Fitting a nanobody to the UPF0102 protein Amet_2739

A surface that mixes charged, polar and oily side chains poses an awkward problem: a binder must cover the oily parts without stripping water from polar groups and leaving them unpaired. The site considered here, on the UPF0102 protein Amet_2739 from Eubacteriales, has such a mixture, with arginines, histidines and glutamines alongside aromatic and aliphatic residues.

Target sequence: MSKSLGELGERIIGQYLEKKGYRLIETNYRTKLGEIDIIAYKGTIIAFVEVKTRRSQSYGMPCEAVNWQKQQRLHRVASHYIARKGLINYDFRFDVAEVIIGKEKKIHYINNAF

Starting nanobody: EVQLVESGGGLVEAGGSLRLSCVASGLVGDLVVMAWFRQVPGQEREFVSHIAILLGTTYYADSVKGRFTISRDNAKNAMYLQMNELKPDDTAVYYCAAEKYSDDPDPDFFPLQFWGQGTQVTVSS

In silico complex, binder last:
């Protein structure tokens, strides 16, 4: 199996979003400036999603926040994406999804996280 | 090909306010981000704030959050920085900067591709 923990978490969040009625536009959208893990849309909403994945063996440890330099970079990457695709008349949102993988999968999804 | 001109700097007492302007001209149709940076002589340029033109979102350095507000007038290709509750530590040359669309944006262009000449802000105690 060539998948990493992060790759598994992204797949889990992709399925979660689809179940919520989103369509996935991109996964692992990469530029030299940075990467957006998931880009999804529903109606007029386009969500740029950062996925954080961890194992439950670190029970009680908080999910790390997206630091300000990474937030700045992700805003820039999304801006180039929006211009590239000519996206107009959409509501753009930056979300964080945490996946905790253990006996059960737990998802914490935060709209407008940054 | 893009020219940025800052204005609005000056001398102000601590606790006062200033509003900086940056007007973009030339081939401005592909701009995706505009930003303010500042520099104290002998130090590297410090990020202050940016606005993502298409997103409309803004971001601020912690040192200015709650005191400074960035905004943009799309019709005039102008960006503004409203600076309130100014402190002596805000004394610096303030630079407008901008980034054009790229199919594969490169971090080696950090902070950004285009820069103005700067405007001096001096905050006296």
């Amino acid at each position: 199996m060539s998948k990493s923990l992060g790759e598994l978490g992204e797949r889990i969040i992709g399925q979660y979003l689809e179940k919520k009625g989103y369509r996935l536009i991109e996964t692992n959208y990469r530029t030299k400036l940075g990467e957006i893990d998931i880009i999804a849309y529903k109606g007029t909403i386009i969500a740029f999603v950062e996925v954080k994945t961890r194992r439950s063996q670190s029970y009680g440890m908080p999910c790390e926040a997206v630091n300000w330099q990474k937030q700045q970079r992700l805003h820039r990457v999304a801006s180039h994406y929006i211009a590239r695709k000519g996206l107009i008349n959409y509501d753009f949102r930056f979300d964080v999804a945490e996946v905790i993988i253990g006996k059960e999968k737990k998802i914490h999804y935060i709209n407008n996280a940054f | 090909e893009v020219q940025l001109v800052e204005s609005g700097g000056g001398l102000v007492e601590a606790g006062g306010s200033l509003r900086l302007s940056c007007v973009a001209s030339g081939l401005v149709g592909d701009l995706v981000v505009m930003a303010w940076f500042r520099q104290v002589p002998g130090q590297e340029r410090e990020f202050v704030s940016h606005i993502a033109i298409l997103l409309g979102t803004t971001y601020y350095a912690d040192s200015v959050k709650g005191r400074f507000t960035i905004s943009r007038d799309n019709a005039k290709n102008a960006m503004y920085l409203q600076m309130n509750e100014l402190k002596p530590d805000d004394t610096a040359v303030y630079y407008c900067a901008a980034e054009k669309y790229s199919d594969d944006p490169d971090p080696d262009f950090f902070p950004l591709q285009f820069w103005g000449q700067g405007t001096q802000v001096t905050v006296s105690s």

All structures and changes in binding described here were computed from predicted interfaces, not measured. Numbering runs sequentially along each chain and follows no antibody scheme. Mutations always belong to the binder, whose recognition loops are CDR1, CDR2 and CDR3. Each variant was made from the running best and compared with it.

The first variant, Y101E/P105M/P107G, replaced an aromatic residue and two prolines in CDR3. The starting design had no reliable placement on the target, so their contacts were unknown. The predicted effect was negative. The variant could not be placed either, leaving no structural explanation.

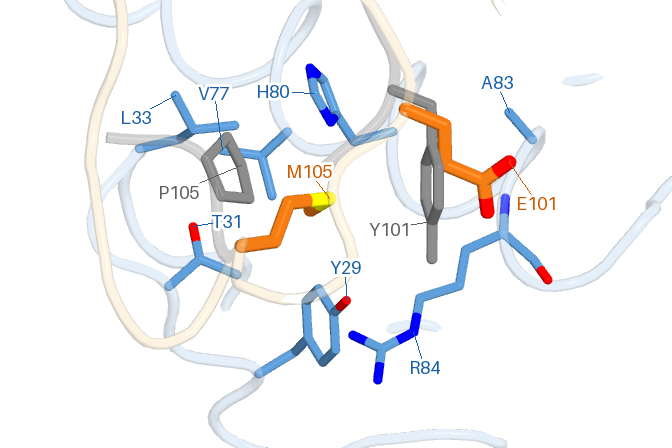
Y101E and P105M near target Thr31, Leu33, His80 and Arg84, with old side chains gray, new ones orange and target residues blue. In every panel, a dashed line is a polar contact in that particular model; the text follows the consensus of the predictions, so the two can differ.

V32T/D104T put threonines into CDR1 and CDR3, again at positions without known partners. Its predicted effect was also negative. With the binding mode still unresolved, the cause was unclear, and the starting design remained the running best.

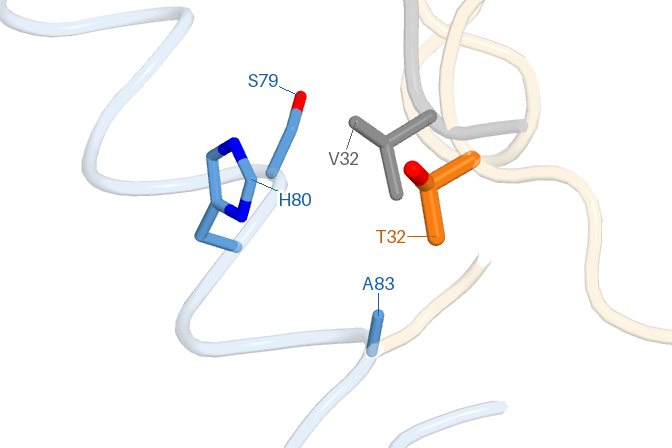
V32T beside target Ser79, His80 and Ala83.

L54I/Y101A/D103E moved a side-chain branch in CDR2, and removed a ring and lengthened an acid in CDR3, all at residues lacking assignable contacts. The predicted effect was strongly positive, and this became the running best. A credible complex emerged: Ile54 lay against target Ile82 and Ala83, Ala101 grazed target His80, Ala83 and Arg84, and Glu103 formed a salt bridge with that arginine. Removing tyrosine may have made room at the helix while the longer acid reached its partner, but no single mutation could be credited.

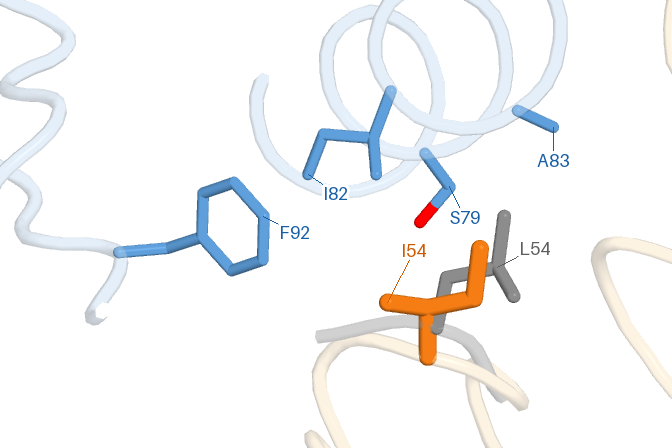
L54I among target Ser79, Ile82, Ala83 and Phe92.

V32L/P105N/P107Q altered three contacting residues. Val32 had rested on target Ser79 and His80, and Pro107 on target Lys32. Pro105 had touched target Thr31, Leu33 and His80, with a backbone-to-backbone hydrogen bond to the leucine. The modelled interface deteriorated sharply, and no dependable arrangement remained. Leucine may have crowded the helix, or losing the prolines may have loosened CDR3.

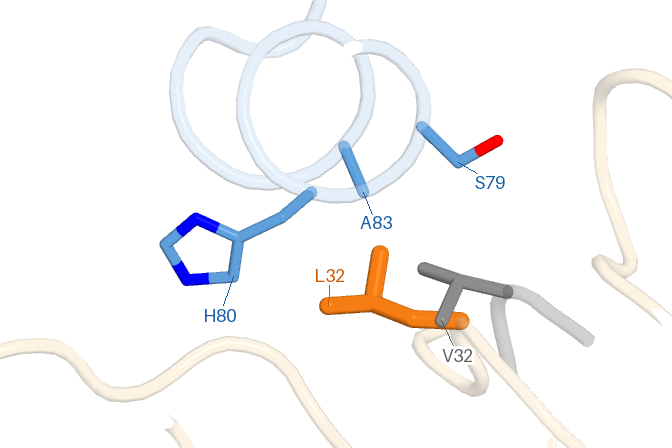
V32L facing target Ser79, His80 and Ala83.

I54R/Y59D/A101S changed the isoleucine on target Ile82 and Ala83, the lightly touching alanine, and Tyr59 in CDR2. That tyrosine had packed against target Trp68 and Gln72 and hydrogen-bonded to target His75 and the Gln71 backbone. The predicted effect was strongly negative, and the binder's placement became uncertain. Burying charge is costly, which plausibly made arginine and aspartate poor substitutes at packing positions.

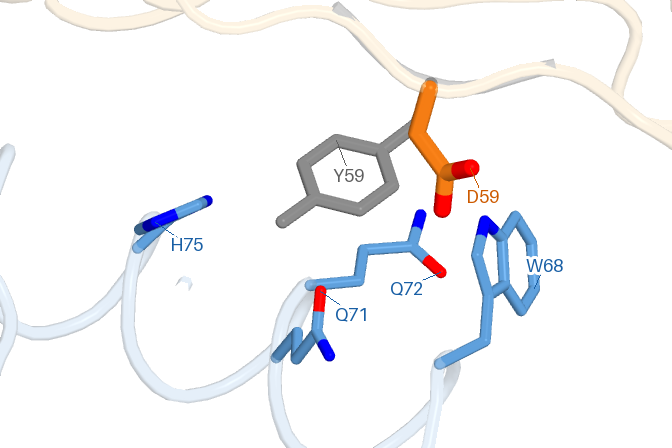
Y59D, laid onto the earlier pose, near target Trp68, Gln71, Gln72 and His75.

Y59S/S102N/F110Y replaced the same tyrosine, along with Ser102, which made a backbone hydrogen bond with target His80, and Phe110, which had no consistent partner. The modelled interface deteriorated greatly, leaving no trustworthy contacts to inspect. Serine keeps a hydroxyl but lacks tyrosine's ring and reach, a possible contributor.

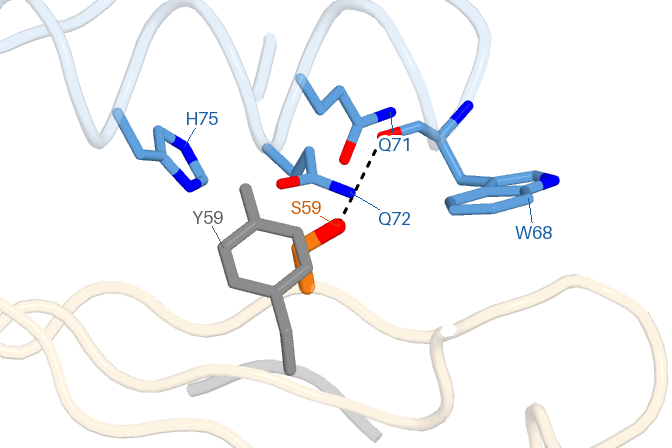
Y59S with target Trp68, Gln71, Gln72 and His75.

A101H/P105L enlarged the alanine that skimmed target His80, Ala83 and Arg84, and replaced the proline lying on target Thr31, Leu33 and His80. A large negative predicted effect followed, with no settled binding mode. Histidine may have restored unwelcome bulk at position 101, although a change in loop shape was equally possible.

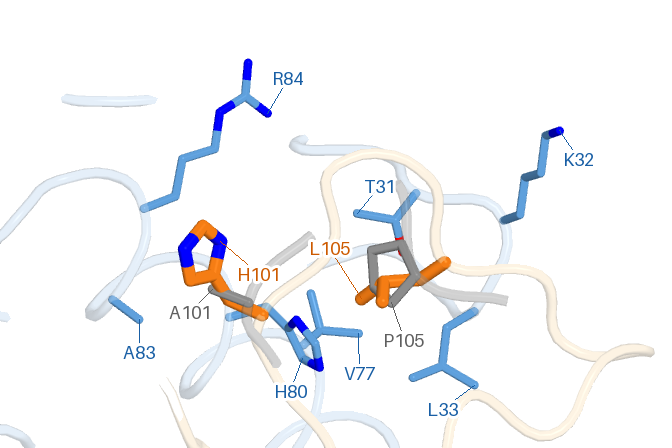
A101H and P105L near target Thr31, Leu33, His80, Ala83 and Arg84.

In V32L/D104Y, the valine on target Ser79 and His80 changed together with Asp104, which touched target Lys32 and hydrogen-bonded to its backbone. The predicted effect was strongly negative, and the complex lost its definition. This added to the suspicion that position 32 had little room, but exchanging a small acid for a large ring could also have been responsible.

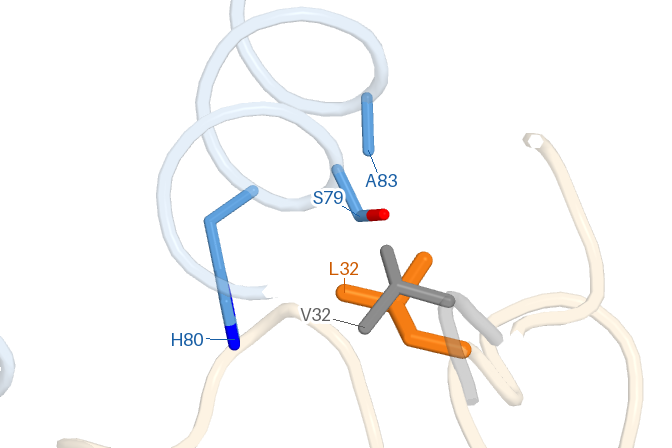
V32L next to target Ser79, His80 and Ala83.

T57S/Y59L/E103Q changed Thr57, which leaned on target His75, the hydrogen-bonding Tyr59, and the glutamate paired with target Arg84. The modelled interface deteriorated, though the binder stayed docked. Ser57 only brushed the histidine, Leu59 met target Gln71 and Gln72 without hydrogen bonds, and Gln103 touched the arginine without a salt bridge. Binder Phe47 gained contact with target Trp68 and Gln72, and binder His50 switched its hydrogen bond from target Gln72 to His75. These adjustments apparently did not repay the lost polar interactions.

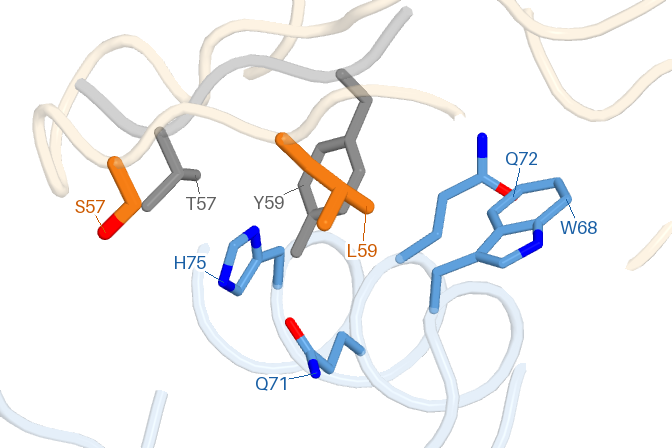
T57S and Y59L beside target Trp68, Gln71, Gln72 and His75.

V33L/P111D lengthened a CDR1 valine that scarcely reached target Arg76 and replaced a proline with no lasting target contact. The modelled interface improved, and both mutations entered the running best. Binder Leu33 now packed against the arginine, while Asp111 found no steady partner. Binder Pro107 gained a backbone hydrogen bond to the same arginine, although Pro105 lost its bond to target Leu33. Arginine has a hydrocarbon stem that a leucine can cover, which may explain the gain, but an indirect contribution from Asp111 remained possible.

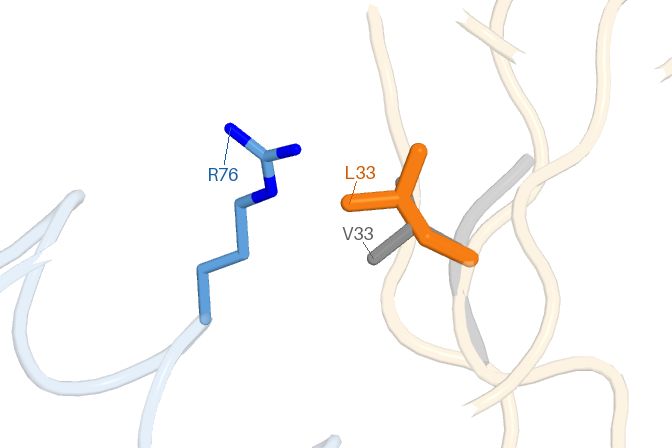
V33L beside target Arg76.

E103D/P105I shortened the acid paired with target Arg84 and replaced the proline on target Thr31, Leu33 and His80. The predicted effect was negative. Both new residues kept those partners, including the salt bridge. However, binder Pro107 lost its bond to target Arg76, and Asp104 traded its bond to the backbone of target Lys32 for a salt bridge. The cost may therefore have come from altered loop geometry.

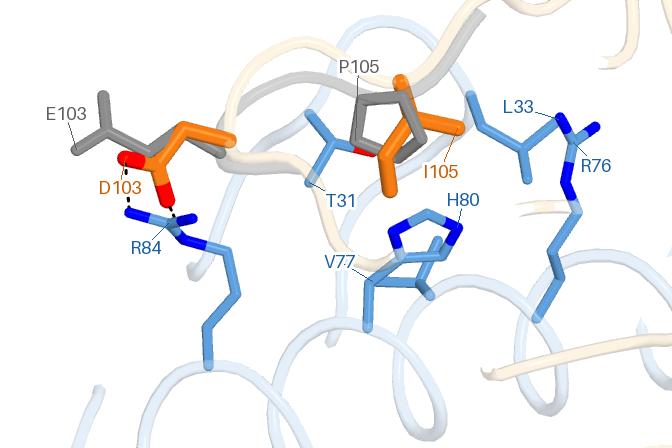
E103D and P105I near target Thr31, Leu33, Arg76, His80 and Arg84.

I54F/S102T/F109N changed the isoleucine on target Ile82 and Ala83, the serine bonded to target His80, and a phenylalanine lying against target Arg76. The modelled interface deteriorated. Phe54 and Thr102 preserved their contacts, but Asn109 hardly reached the arginine, and binder Leu33 also lost its packing there. Binder His50 lost its bond to target Gln72, and Leu55 left target Ser79. These scattered losses suggested a disturbed fit, perhaps from the larger ring at position 54.

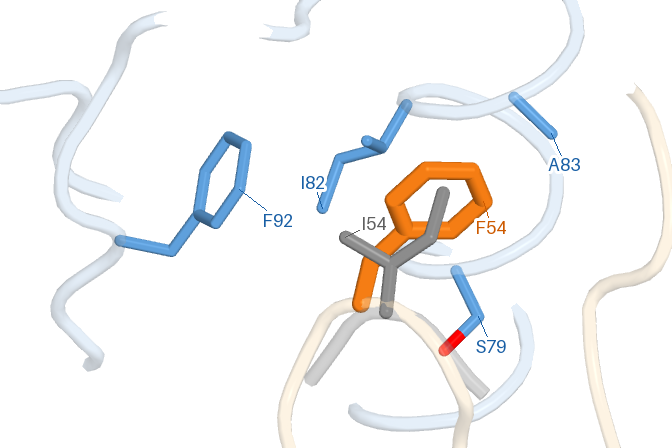
I54F among target Ser79, Ile82, Ala83 and Phe92.

V32L/Y59F enlarged the valine on target Ser79 and His80 and removed the hydroxyl of Tyr59, by then hydrogen-bonded to target His75 and the backbones of Gln71 and Gln72. The predicted effect was strongly negative, with no reliable docking. Phenylalanine cannot make those side-chain bonds, but V32L had accompanied the same result twice before, so the hydroxyl's importance was not isolated.

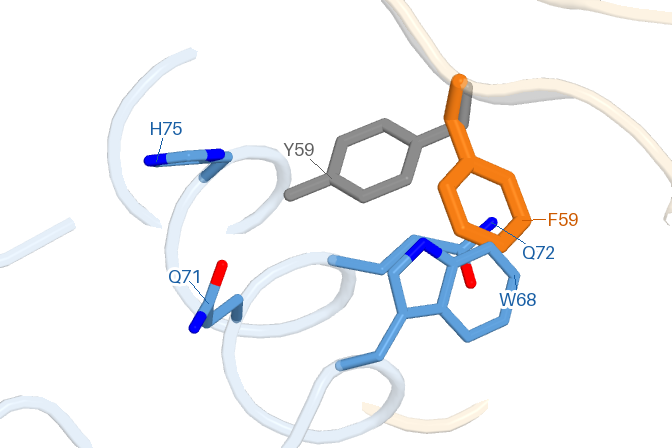
Y59F, laid onto the earlier pose, with target Trp68, Gln71, Gln72 and His75.

P107A/F109I replaced two partners of target Arg76: the proline bonded to it through its backbone while touching target Lys32 and Leu33, and the phenylalanine covered it. The modelled interface deteriorated severely. Ala107 made no stable contact, and Ile109 lay on target His80 instead. Binder Phe110 reached target Leu33, but Ser102 lost its bond to target His80 and Glu103 separated from target Arg84. CDR3 had probably rearranged, possibly for want of proline's constraint.

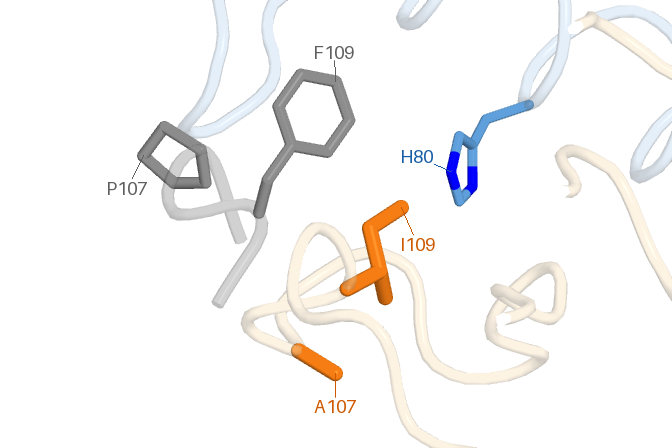
P107A and F109I with target His80, the old binder laid onto the new pose.

H50V/E99S removed a histidine hydrogen-bonded to target Gln72 and a glutamate that both formed a salt bridge with target Arg76 and hydrogen-bonded to target His80. The predicted effect was large and negative, and the binder could no longer be placed reliably. Valine has no polar side-chain group and serine is short and uncharged, so the pair probably could not sustain that network.

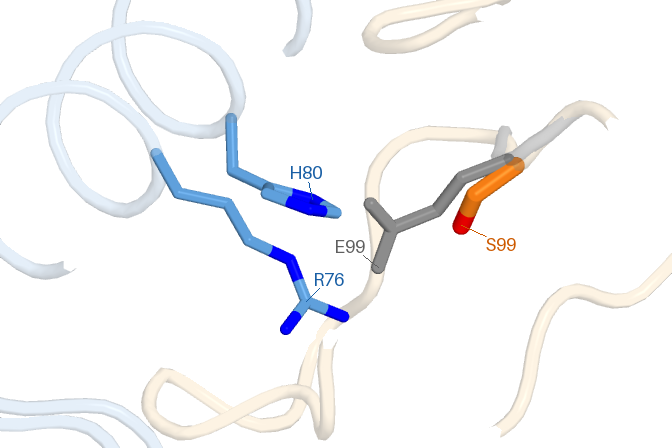
E99S, laid onto the earlier pose, near target Arg76 and His80.

A52L/F109L enlarged a CDR2 alanine that just brushed target Ser79 and trimmed the phenylalanine on target Arg76. The predicted effect was positive, making this the running best. Leu52 packed against target His75 and Arg76, whereas Leu109 only grazed the arginine. Binder Leu55 gave up contact with target Ser79 and Ile82, and Thr57 with target His75. Filling space at position 52 plausibly outweighed these losses, though the two mutations were not tested separately.

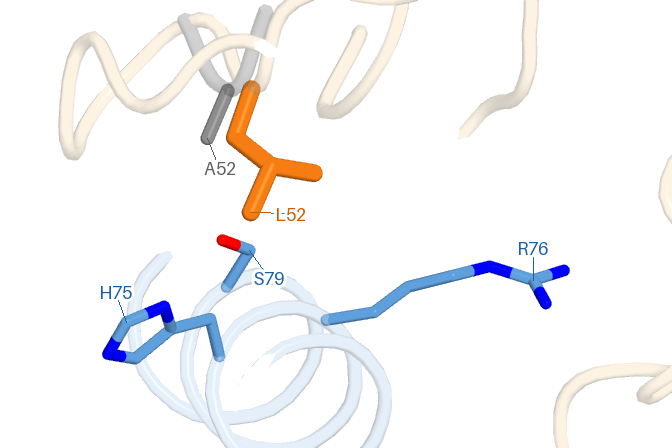
A52L beside target His75, Arg76 and Ser79.

P105W/P107E replaced the prolines that together covered target Thr31, Lys32, Leu33 and His80 and bonded to target Arg76. The modelled interface deteriorated. Trp105 packed on target Thr31 and Lys32, while Glu107 merely skimmed that loop. Binder Leu55 regained target Ile82, but Glu103 lost its salt bridge and Asp104 its hydrogen bond. Even near basic residues, an added acid seemed no substitute for loop shape.

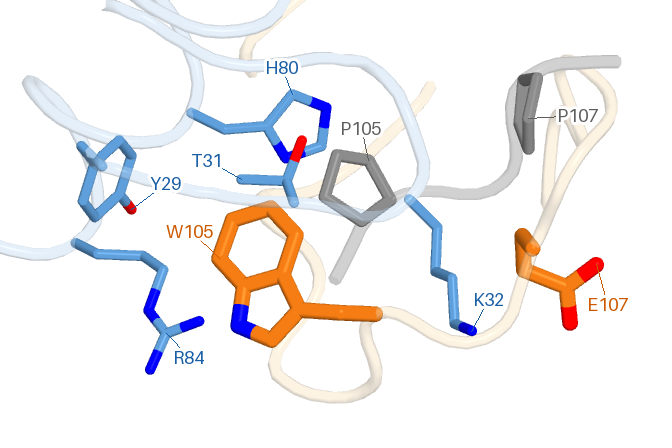
P105W and P107E near target Tyr29, Thr31, Lys32, His80 and Arg84, the old binder laid onto the new pose.

L55V/P105G/L109F shortened the leucine on target His75, Phe92 and Phe94, removed the proline on target Thr31, Leu33 and His80, and restored a ring where Leu109 grazed target Arg76. The predicted effect was strongly negative, and the binder shifted. Val55 kept only target Phe94, Gly105 made a backbone hydrogen bond to target Arg84, and Phe109 brushed target His80. Binder Thr57 and Asp108 gained contacts, but Ser102 lost its hydrogen bond and Glu103 its salt bridge. Reduced hydrophobic reach and a more flexible CDR3 were both plausible causes.

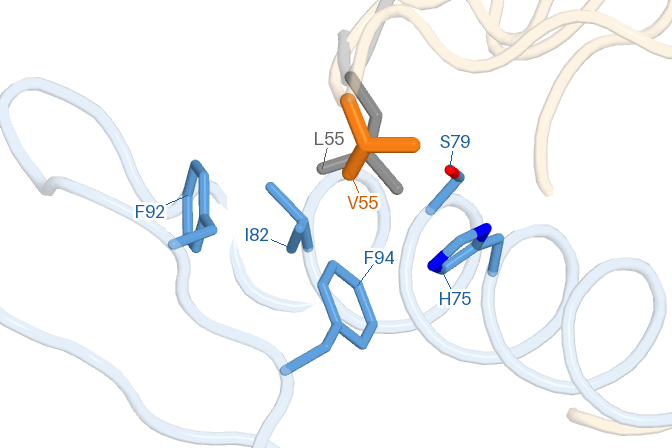
L55V among target His75, Ser79, Ile82, Phe92 and Phe94.

The best design overall carried V33L/A52L/L54I/Y101A/D103E/F109L/P111D. Its modelled interface was greatly improved over the start and was predicted with confidence.

Final sequence: EVQLVESGGGLVEAGGSLRLSCVASGLVGDLVLMAWFRQVPGQEREFVSHILIILGTTYYADSVKGRFTISRDNAKNAMYLQMNELKPDDTAVYYCAAEKASEDPDPDLFDLQFWGQGTQVTVSS

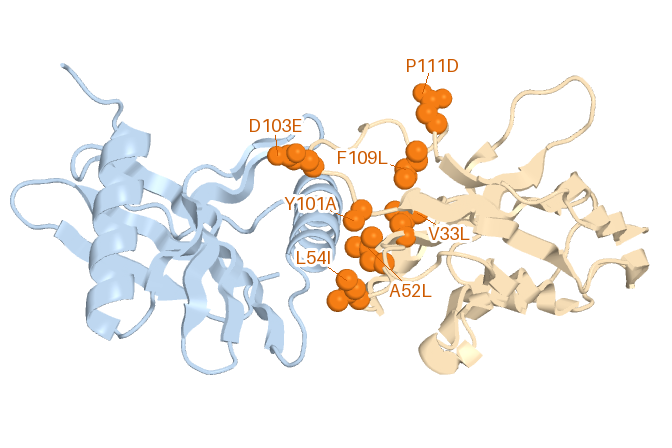
The whole final complex, with the target pale blue, the binder pale orange and side chains that differ from the start as orange spheres.

Taken together, the predictions favored medium-sized aliphatic side chains against this target's helical face and nearby strand. Binder Leu33 and Leu52 covered target Arg76, Ile54 met target Ile82, Ala83 and Phe92, and Leu55 reached target His75, Phe92 and Phe94. They also favored well-placed polar partners: Glu99 for target Arg76 and His80, Glu103 for target Arg84, and Tyr59, offering a ring to target Trp68 and a hydrogen bond to target His75. In CDR3, Pro105 and Pro107 lay against the target's loop and probably shaped the backbone through which Ser102, Asp106 and Pro107 made hydrogen bonds.

The predictions disfavored variants that replaced those prolines or Tyr59, enlarged Val32 or Ala101, put a charge or an aromatic ring at position 54, or removed either salt-bridging acid. Because every variant combined mutations, these preferences for individual positions remain inferences.